# Reshaping a minibinder against a DUF1440 protein

The starting design is a minibinder of 68 residues that lays three helices against a mostly helical, hydrophobic face of a DUF1440 domain-containing protein from a Gemmatimonadaceae bacterium. Every structure here, and every gain, loss or tie, is computed rather than measured.

Target sequence: MENRVDNELLGARDEPYSSQSQRLYLAGAGAGLVAGTVMAMTMMTFAISRHQSIWTMPNLIAAMWFGPVVATGRPGFPTLAGFLTHEVTSILMGMIALAWVAGLTGRRLLLASLAYAVASYPLVFSTVISWANPTMYQRAPMMDLTWGHMIYGMVFAAVYALILGRREKTTD

Starting binder sequence: FFFFFFLDDDDDDDDDEELISKIDDAMDDYPDELDDAGPGASPKERAKILAKNVFKLLSILLDALLNS

This is the structural model for those sequences.
Amino acid sequence: MENRVDNELLGARDEPYSSQSQRLYLAGAGAGLVAGTVMAMTMMTFAISRHQSIWTMPNLIAAMWFGPVVATGRPGFPTLAGFLTHEVTSILMGMIALAWVAGLTGRRLLLASLAYAVASYPLVFSTVISWANPTMYQRAPMMDLTWGHMIYGMVFAAVYALILGRREKTTD
Amino acid sequence: FFFFFFLDDDDDDDDDEELISKIDDAMDDYPDELDDAGPGASPKERAKILAKNVFKLLSILLDALLNS
């Protein structure tokens, strides 16, 4: 009797505030990371279909840090910096997406994630990229990037749902 | 995979086909100048054209969201 009551009290005390916050951040961050990676692979596919280097987009991103001279088709240290910049941005955008998609499931989650990704792209492009990366602002493949952001939204929705589903199973 | 994953909540195949068709039409309306920085378009003009075409796409997505 006493041991059962103690176990129930200990179980109730094992639901700390930090676990709820960590669940939310991990779902958005993890979904954003995976979605960003799949988007990067999609952009590489688009580059191949246009007979361009698969390193073109990360190098274009890297021009933010190193100037237009690095916006080439050749891999190097700037290529790594561009990819890491992209992945960090994807994590941050995934965490911000939670303000719009938390609590949604199924079709509504997919459509909200697509709308978020599609809306955020021209907003960031016009405000941040126009100031921080004029090379990308001038040269970006905008239709390809629109497709890439739709891919981001789709993958984000799927991974977000999977992370929350797996965490619910673990909590049981 | 993604298509199957989201169809579990609904069986509106005709509505999904219509939505996909609207998205495809909106993407077909993108000017060729956007992808290769076509001659004669400044970066600001390209950004305005992008915003106009994305707004069309966004309107399609938000309408579908509000009706789901």

Residues numbered up to 68 below are the binder's, and those above 100 are the target's. The binder's third helix runs from target Tyr137 past Val118 to Arg108. Its second helix covers the stretch from Met142 to Met150, and its first rests phenylalanines near Val155 and Ala157. Each trial alters the parent, meaning the best design so far.

## Leu19 to Glu, Arg46 to Leu

Leu19 grazes target Arg107 and Leu111, while Arg46 hydrogen-bonds to the backbone of Gln138 and Ala140 and lies against Met142. Are glutamate at 19 and leucine at 46 worth trying?

Probably not. Binding is predicted to fall sharply, with no reliable pose, so the parent stays. Leucine cannot make arginine's side-chain hydrogen bonds, a plausible cost, though Glu19 may contribute.

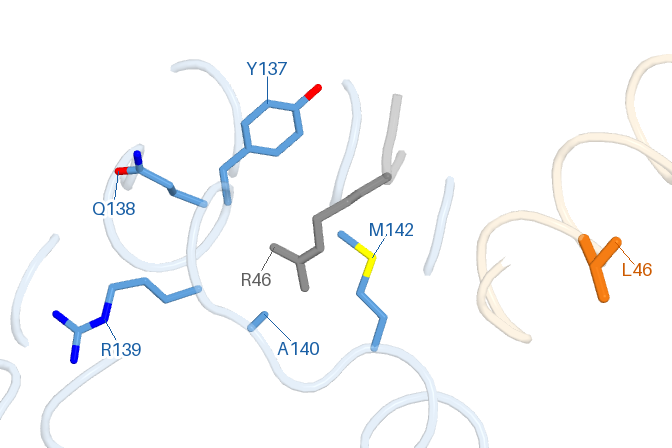
Arg46 to Leu, overlaid on the parent's pose, with the old side chain gray, the new one orange, and target residues including Gln138, Ala140 and Met142 blue. These views use one predicted model apiece and draw its polar contacts as dashes; a bond that most other predictions lack is treated as absent in the text.

## Met27 to Asn, Leu61 to Thr

Met27 nestles against target Thr146, Trp147 and Met150, and Leu61 against Leu114, Ala115 and Val118. Do asparagine at 27 and threonine at 61 compromise recognition?

Yes, predicted recognition is badly compromised, and the pair is dropped. The binder cannot be placed with confidence. Smaller, polar side chains probably cover these two hydrophobic patches poorly.

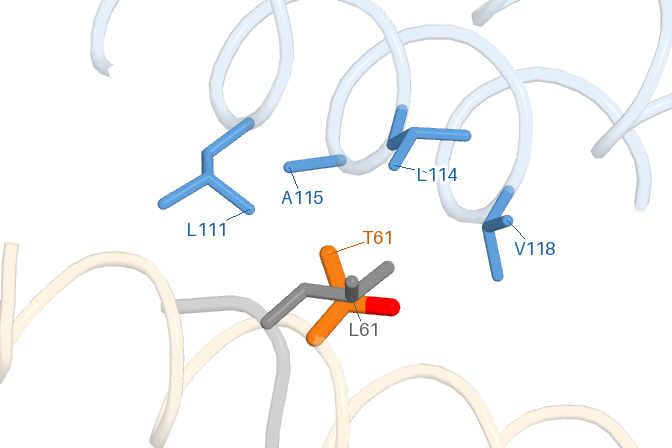
Leu61 to Thr beside target Leu114, Ala115 and Val118.

## Phe6 to Ile, Leu34 to Gln

Phe6, in the first helix, touches target Leu110 and Ala157, and Leu34, in the second, touches Met142. If they became isoleucine and glutamine, would binding suffer?

Yes, binding is expected to suffer, so the parent stands. Ile6 meets Met154 instead, and Gln34 finds no lasting partner. Leu50 gains Pro122, apparently too little to repay the lost hydrophobic contact.

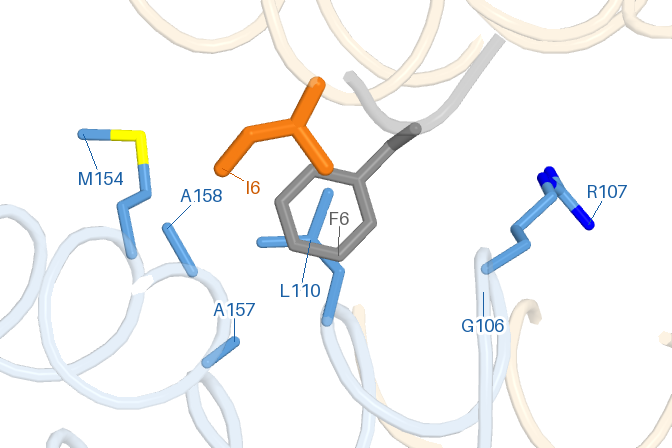
Phe6 to Ile near target Leu110, Met154 and Ala157.

## Met27 to Leu, Pro43 to Val

Met27 occupies the patch around target Trp147, and Pro43, early in the third helix, rests on Tyr137 and Gln138. Is it worth making them leucine and valine?

Probably not. A steep loss of binding is predicted, and neither change is kept. No dependable pose shows why. Both positions remain nonpolar, suggesting that shape or backbone preference matters at one or both.

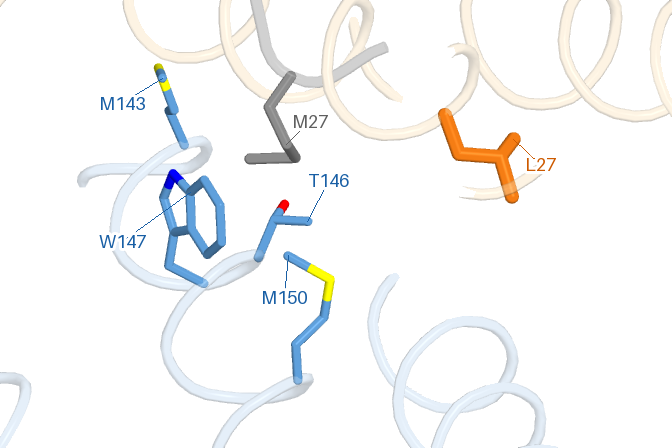
Met27 to Leu, overlaid on the parent's pose, beside target Thr146, Trp147 and Met150.

## Phe6 to Trp, Leu57 to Phe

Phe6 lies on target Leu110 and Ala157, while Leu57, midway along the third helix, bridges Val118 and Met150. Does enlarging them to tryptophan and phenylalanine compromise recognition?

Yes, modelled recognition deteriorates greatly, and the parent remains. Either larger ring might crowd the interface, but without a trustworthy pose that is conjecture.

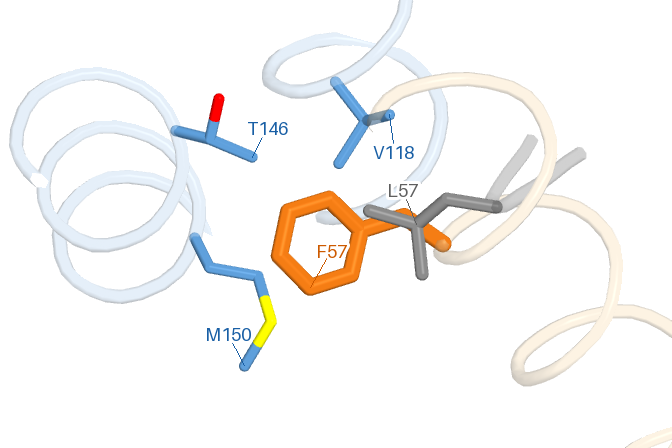
Leu57 to Phe near target Val118, Thr146 and Met150.

## Tyr30 to Phe, Ala64 to Glu

Tyr30 sits against target Met143 and Thr146, hydrogen-bonding to the latter, and Ala64 touches Leu111. If they became phenylalanine and glutamate, would binding suffer?

Yes, predicted binding weakens, and both are discarded. Phe30 keeps the packing and adds Met142 but loses the hydrogen bond. Glu64 retains Leu111 and forms a salt bridge with Arg107, and Leu50 reaches Pro122. The missing hydroxyl, or a charge beside hydrophobic Leu111, may outweigh these gains.

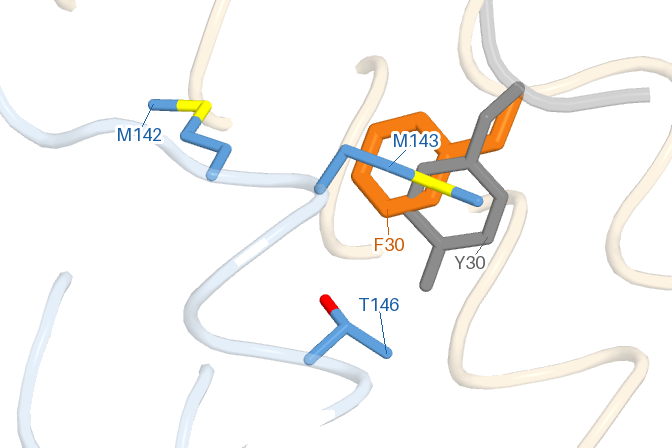
Tyr30 to Phe beside target Met142, Met143 and Thr146.

## Ala51 to Ile, Leu61 to Phe

In the third helix, Ala51 has no persistent target contact, while Leu61 covers Leu114, Ala115 and Val118. Are isoleucine at 51 and phenylalanine at 61 worthwhile?

Probably not. Computed binding drops heavily, leaving the parent in place. With no convincing pose, the contacts offer no explanation, though added bulk at either site could disturb how this helix sits.

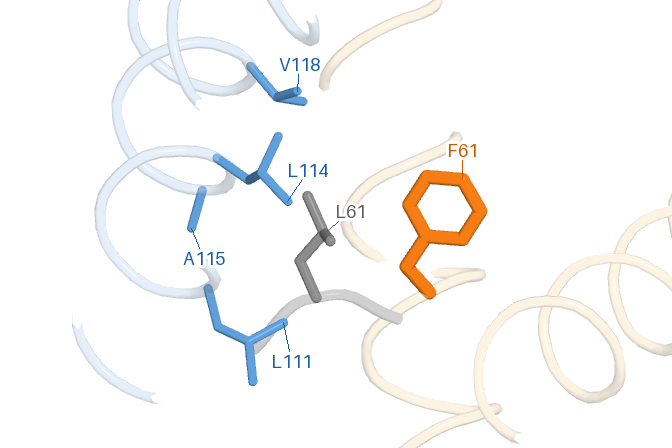
Leu61 to Phe, overlaid on the parent's pose, near target Leu114, Ala115 and Val118.

## Pro31 to Gln, Leu57 to Val

Pro31, within the second helix, has no steady partner on the target, and Leu57 spans Val118 and Met150. Do glutamine at 31 and valine at 57 compromise recognition?

No, recognition is predicted to improve, and this variant becomes the parent. Gln31 meets Met143, and Leu34 shifts there from Met142. Val57 only brushes its partners. Removing a proline may regularize the helix, or valine may ease the fit, but the trial cannot separate these effects.

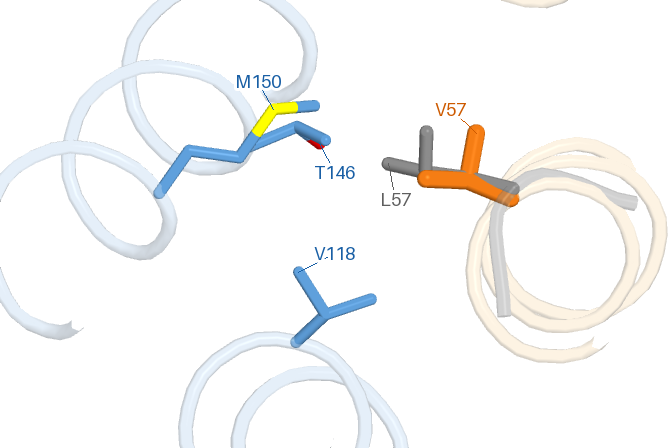
Leu57 to Val near target Val118, Thr146 and Met150.

## Tyr30 to Ser, Phe55 to Tyr

Tyr30 engages target Met143 and Thr146, while Phe55, in the third helix, covers Pro122 and Leu123. If they became serine and tyrosine, would binding suffer?

Yes, predicted binding suffers severely, and the pair is set aside. Ser30 keeps only Met143, and Tyr55 makes no stable contact. Val57 settles onto Val118, but Gln31 loses Met143 and Pro43 leaves Tyr137 and Gln138. Losing a ring at 30 or adding a hydroxyl at 55 seems to loosen that end of the interface.

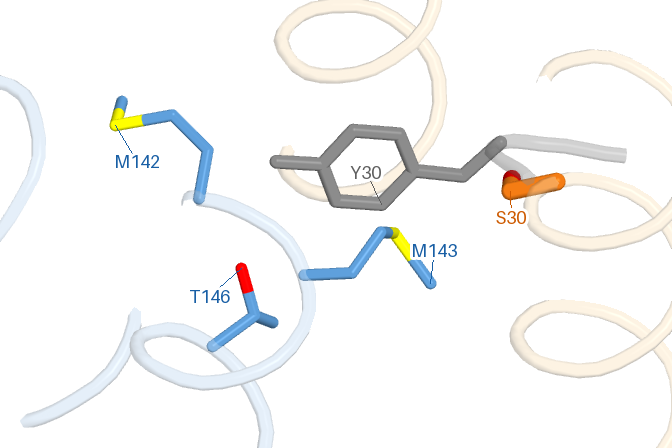
Tyr30 to Ser beside target Met142, Met143 and Thr146.

## Phe3 to Ile, Leu61 to Lys

Phe3, in the first helix, leans on target Met154, and Leu61 on Leu114, Ala115 and Val118. Is a switch to isoleucine at 3 and lysine at 61 worth it?

Probably not. Binding is expected to fall a long way, so the parent stays. No credible pose emerges. Burying lysine's charge in a hydrophobic patch is a likely penalty, although Ile3 cannot be cleared.

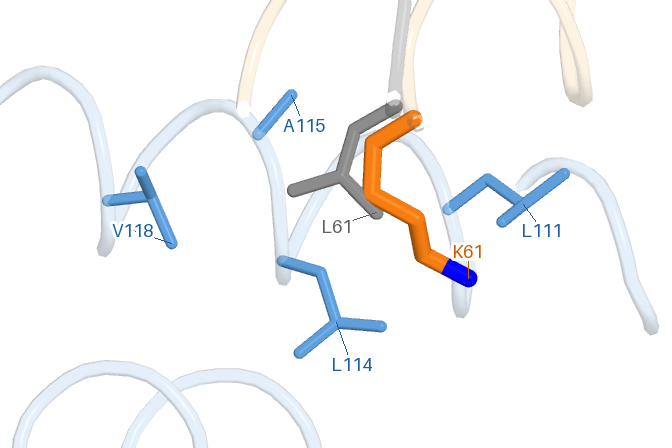
Leu61 to Lys, overlaid on the parent's pose, near target Leu114, Ala115 and Val118.

## Phe3 to Met, Gln31 to Leu

Phe3 touches target Met154, and Gln31 touches Met143. Does replacing them with methionine and leucine compromise recognition?

Yes, computed recognition is far poorer, and neither carries forward. The pose is too uncertain to reveal a cause. Both changes look chemically suited to a methionine neighbor, so matching hydrophobicity appears insufficient.

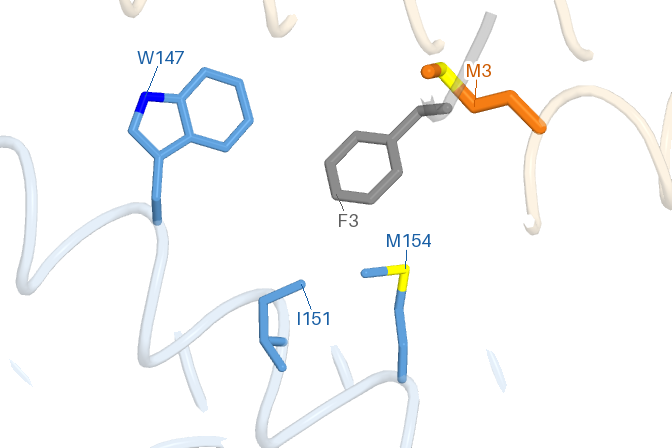
Phe3 to Met, overlaid on the parent's pose, near target Trp147, Ile151 and Met154.

## Leu61 to Phe, Leu65 to Tyr

Leu61 covers target Leu114, Ala115 and Val118, and one turn along, Leu65 covers Arg108, Leu111 and Ala112. If they became phenylalanine and tyrosine, would binding suffer?

No, predicted binding actually improves, making this the parent. Both rings keep the old partners, and Phe61 also reaches Met150. Val54 gains Tyr121, Val57 gains Val118, and Leu62 gains Ala115, suggesting a more snugly seated helix. Phe61 fares badly in the earlier pairing with Ile51, so context matters. Here it has Ala51, Tyr65 and the smaller Val57, which may leave room for its ring.

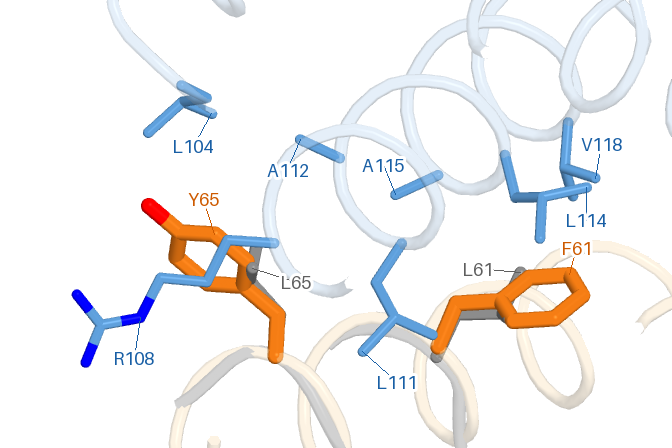
Leu61 to Phe and Leu65 to Tyr along target Arg108, Leu111, Ala115 and Val118.

## Asp10 to Trp, Gln31 to Met

Asp10, in a loop, skims target Arg107, while Gln31 rests on Met143. Are tryptophan at 10 and methionine at 31 worth having?

Probably not. A large drop in binding is predicted, with no settled pose, and the parent is retained. Losing a negative charge near Arg107 could hurt, as could a nonpolar residue at 31, a feature shared with the Leu31 variant.

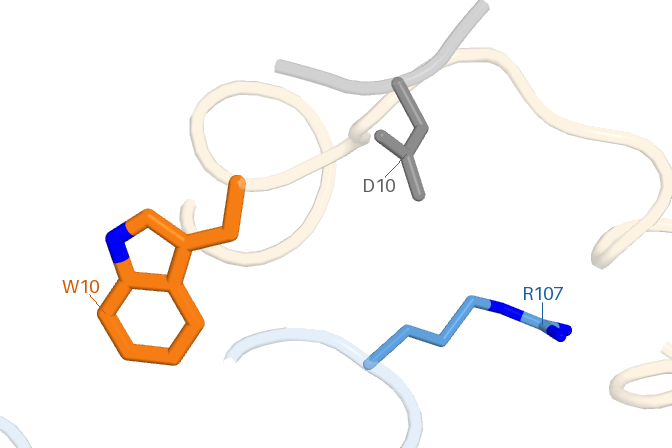
Asp10 to Trp, overlaid on the parent's pose, near target Arg107.

## Ala51 to Pro, Ser68 to Ala

Ala51 lightly touches target Pro122, and the terminal Ser68 makes a backbone hydrogen bond to Arg108. Do proline at 51 and alanine at 68 compromise recognition?

Yes, predicted recognition is severely impaired, and both are dropped. No firm placement is found. Proline is the likelier cause, since it lacks the amide hydrogen needed within a helix and could kink this one.

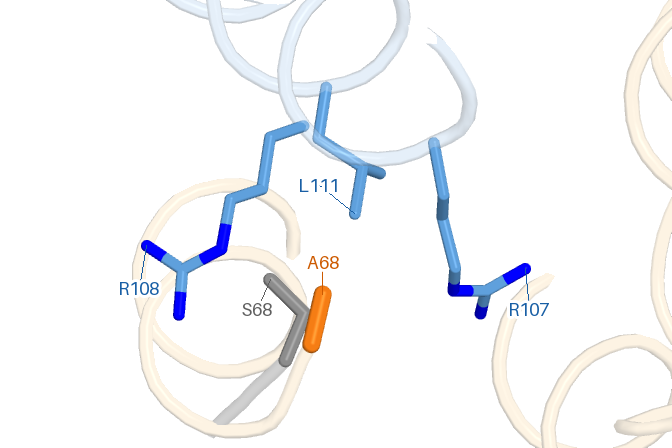
Ser68 to Ala near target Arg107, Arg108 and Leu111.

## Phe4 to Tyr, Met27 to Glu

Phe4 just reaches target Met154, while Met27 now lies among Met143, Thr146, Trp147 and Met150. If they became tyrosine and glutamate, would binding suffer?

Yes, modelled binding suffers greatly, so the parent holds. The pose is unreliable, but a carboxylate in that largely nonpolar patch seems costlier than a hydroxyl at the periphery.

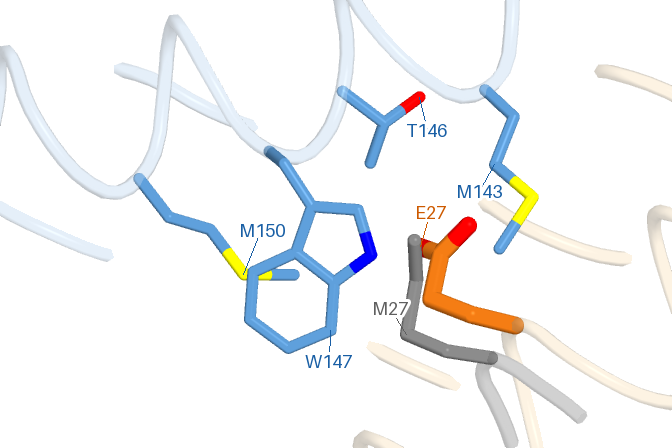
Met27 to Glu beside target Met143, Thr146, Trp147 and Met150.

## Val54 to Thr, Leu58 to Ala

In the middle of the third helix, Val54 contacts target Val118, Tyr121 and Pro122, and Leu58 contacts Ala115 and Ala119. Is it worth making them threonine and alanine?

Probably, yes. A gain in binding is predicted, and both join the parent. Thr54, similar to valine in shape, keeps its partners and adds a hydrogen bond to Thr146. Ala58 sits on Val118 and Ala119. Elsewhere, Ala47 gains Phe125, Phe55 gains Ala119 and Tyr65 hydrogen-bonds to Arg108, while Met27 loses Met143 and Leu62 loses Ala115. The satisfied hydroxyl, a closer approach allowed by alanine, or both may explain the gain.

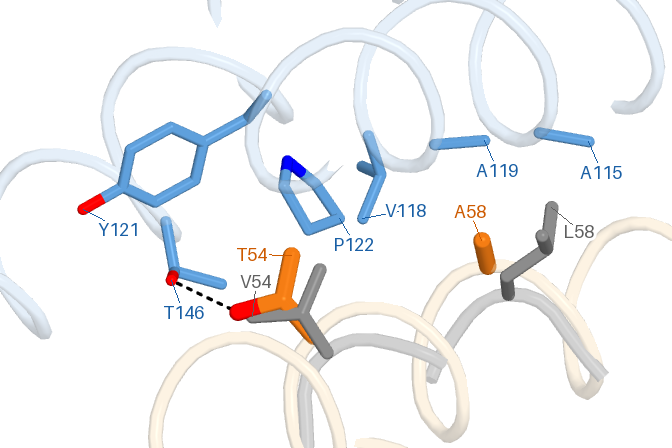
Val54 to Thr and Leu58 to Ala near target Val118, Ala119, Pro122 and Thr146.

## Val57 to Ile, Ser68 to Ala

Val57 touches target Val118 and Met150, and Ser68 now hydrogen-bonds to Arg108 through both backbone and side chain. Do isoleucine at 57 and alanine at 68 compromise recognition?

No, predicted recognition is essentially unaffected, and the parent stays. Ile57 keeps the same partners, and Ala68 keeps the backbone bond. Thr54 loses Val118 and its bond to Thr146, and Tyr30 loses a bond to the Met142 backbone. The contacts do not explain why this costs so little. Tolerance of Ala68 here points further toward Pro51 in their earlier pairing.

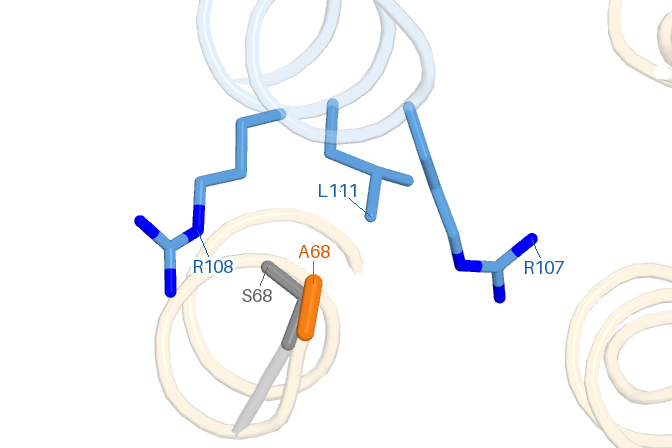
Ser68 to Ala beside target Arg107, Arg108 and Leu111.

## Asp16 to Glu, Leu62 to Ile

Asp16, in the second helix, forms a salt bridge with target Arg107, and Leu62 grazes Ala115. If they became glutamate and isoleucine, would binding suffer?

No, it is expected to hold roughly steady, and the parent is kept. Glu16 gives up the salt bridge, while Ile62 settles against Ala115. Tyr65 loses contact with Leu104, and Ser68 loses its side-chain bond to Arg108. The new packing may offset these losses, or these peripheral contacts may count for little.

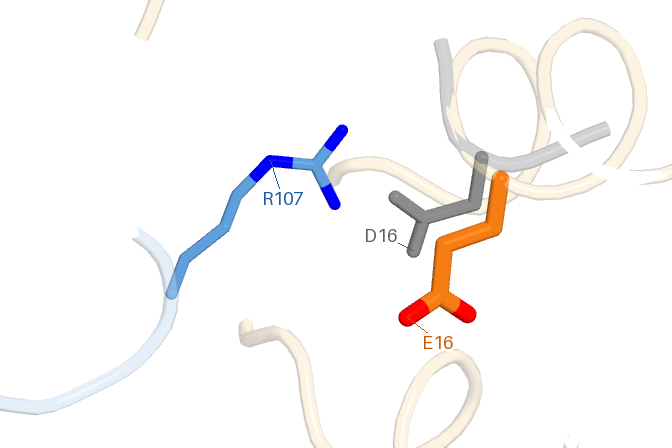
Asp16 to Glu near target Arg107.

## The resulting design and what the target wants

The best design comes from the Val54 to Thr and Leu58 to Ala trial and also carries Pro31 to Gln, Leu57 to Val, Leu61 to Phe and Leu65 to Tyr. It is predicted to bind far better than the start, with a confidently modelled interface.

Final binder sequence: FFFFFFLDDDDDDDDDEELISKIDDAMDDYQDELDDAGPGASPKERAKILAKNTFKVASIFLDAYLNS

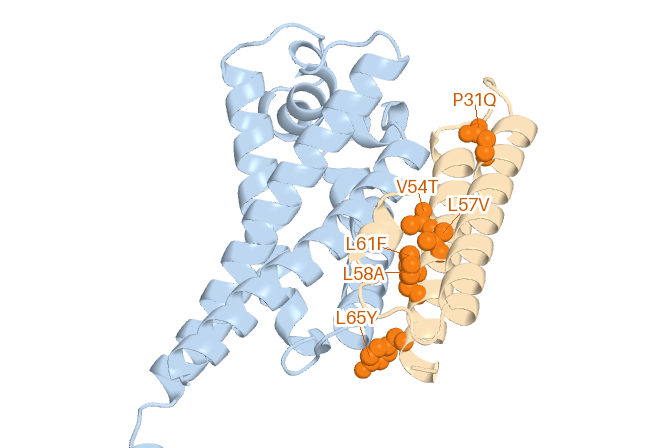
The final complex, with the target pale blue, the binder pale orange, and side chains that differ from the start as orange spheres.

The predictions favor a third helix whose side chains are sized to the target's hydrophobic face: Phe55 over Pro122 and Leu123, valine or isoleucine at 57, a small Ala58 against Val118 and Ala119, and aromatic rings at 61 and 65. On the second helix they favor Met27 against Trp147 and Met150, Tyr30 at Thr146, and Gln31 and Leu34 beside Met143. Phe3, Phe6, Pro43 and Leu50 supply further packing.

Polar groups are favored where they find partners, as Tyr30 and Thr54 do with Thr146, Arg46 with the Gln138 backbone, and Tyr65 with Arg108. The Thr54 bond, the Asp16 salt bridge and the Ser68 hydroxyl nevertheless appear dispensable.

Because the changes come in pairs, single-position preferences remain inferences. With that limit, the predictions favor avoiding charged or small polar residues at 27 and 61, proline within the third helix, loss of Tyr30, and extra bulk where neighbors may leave no room.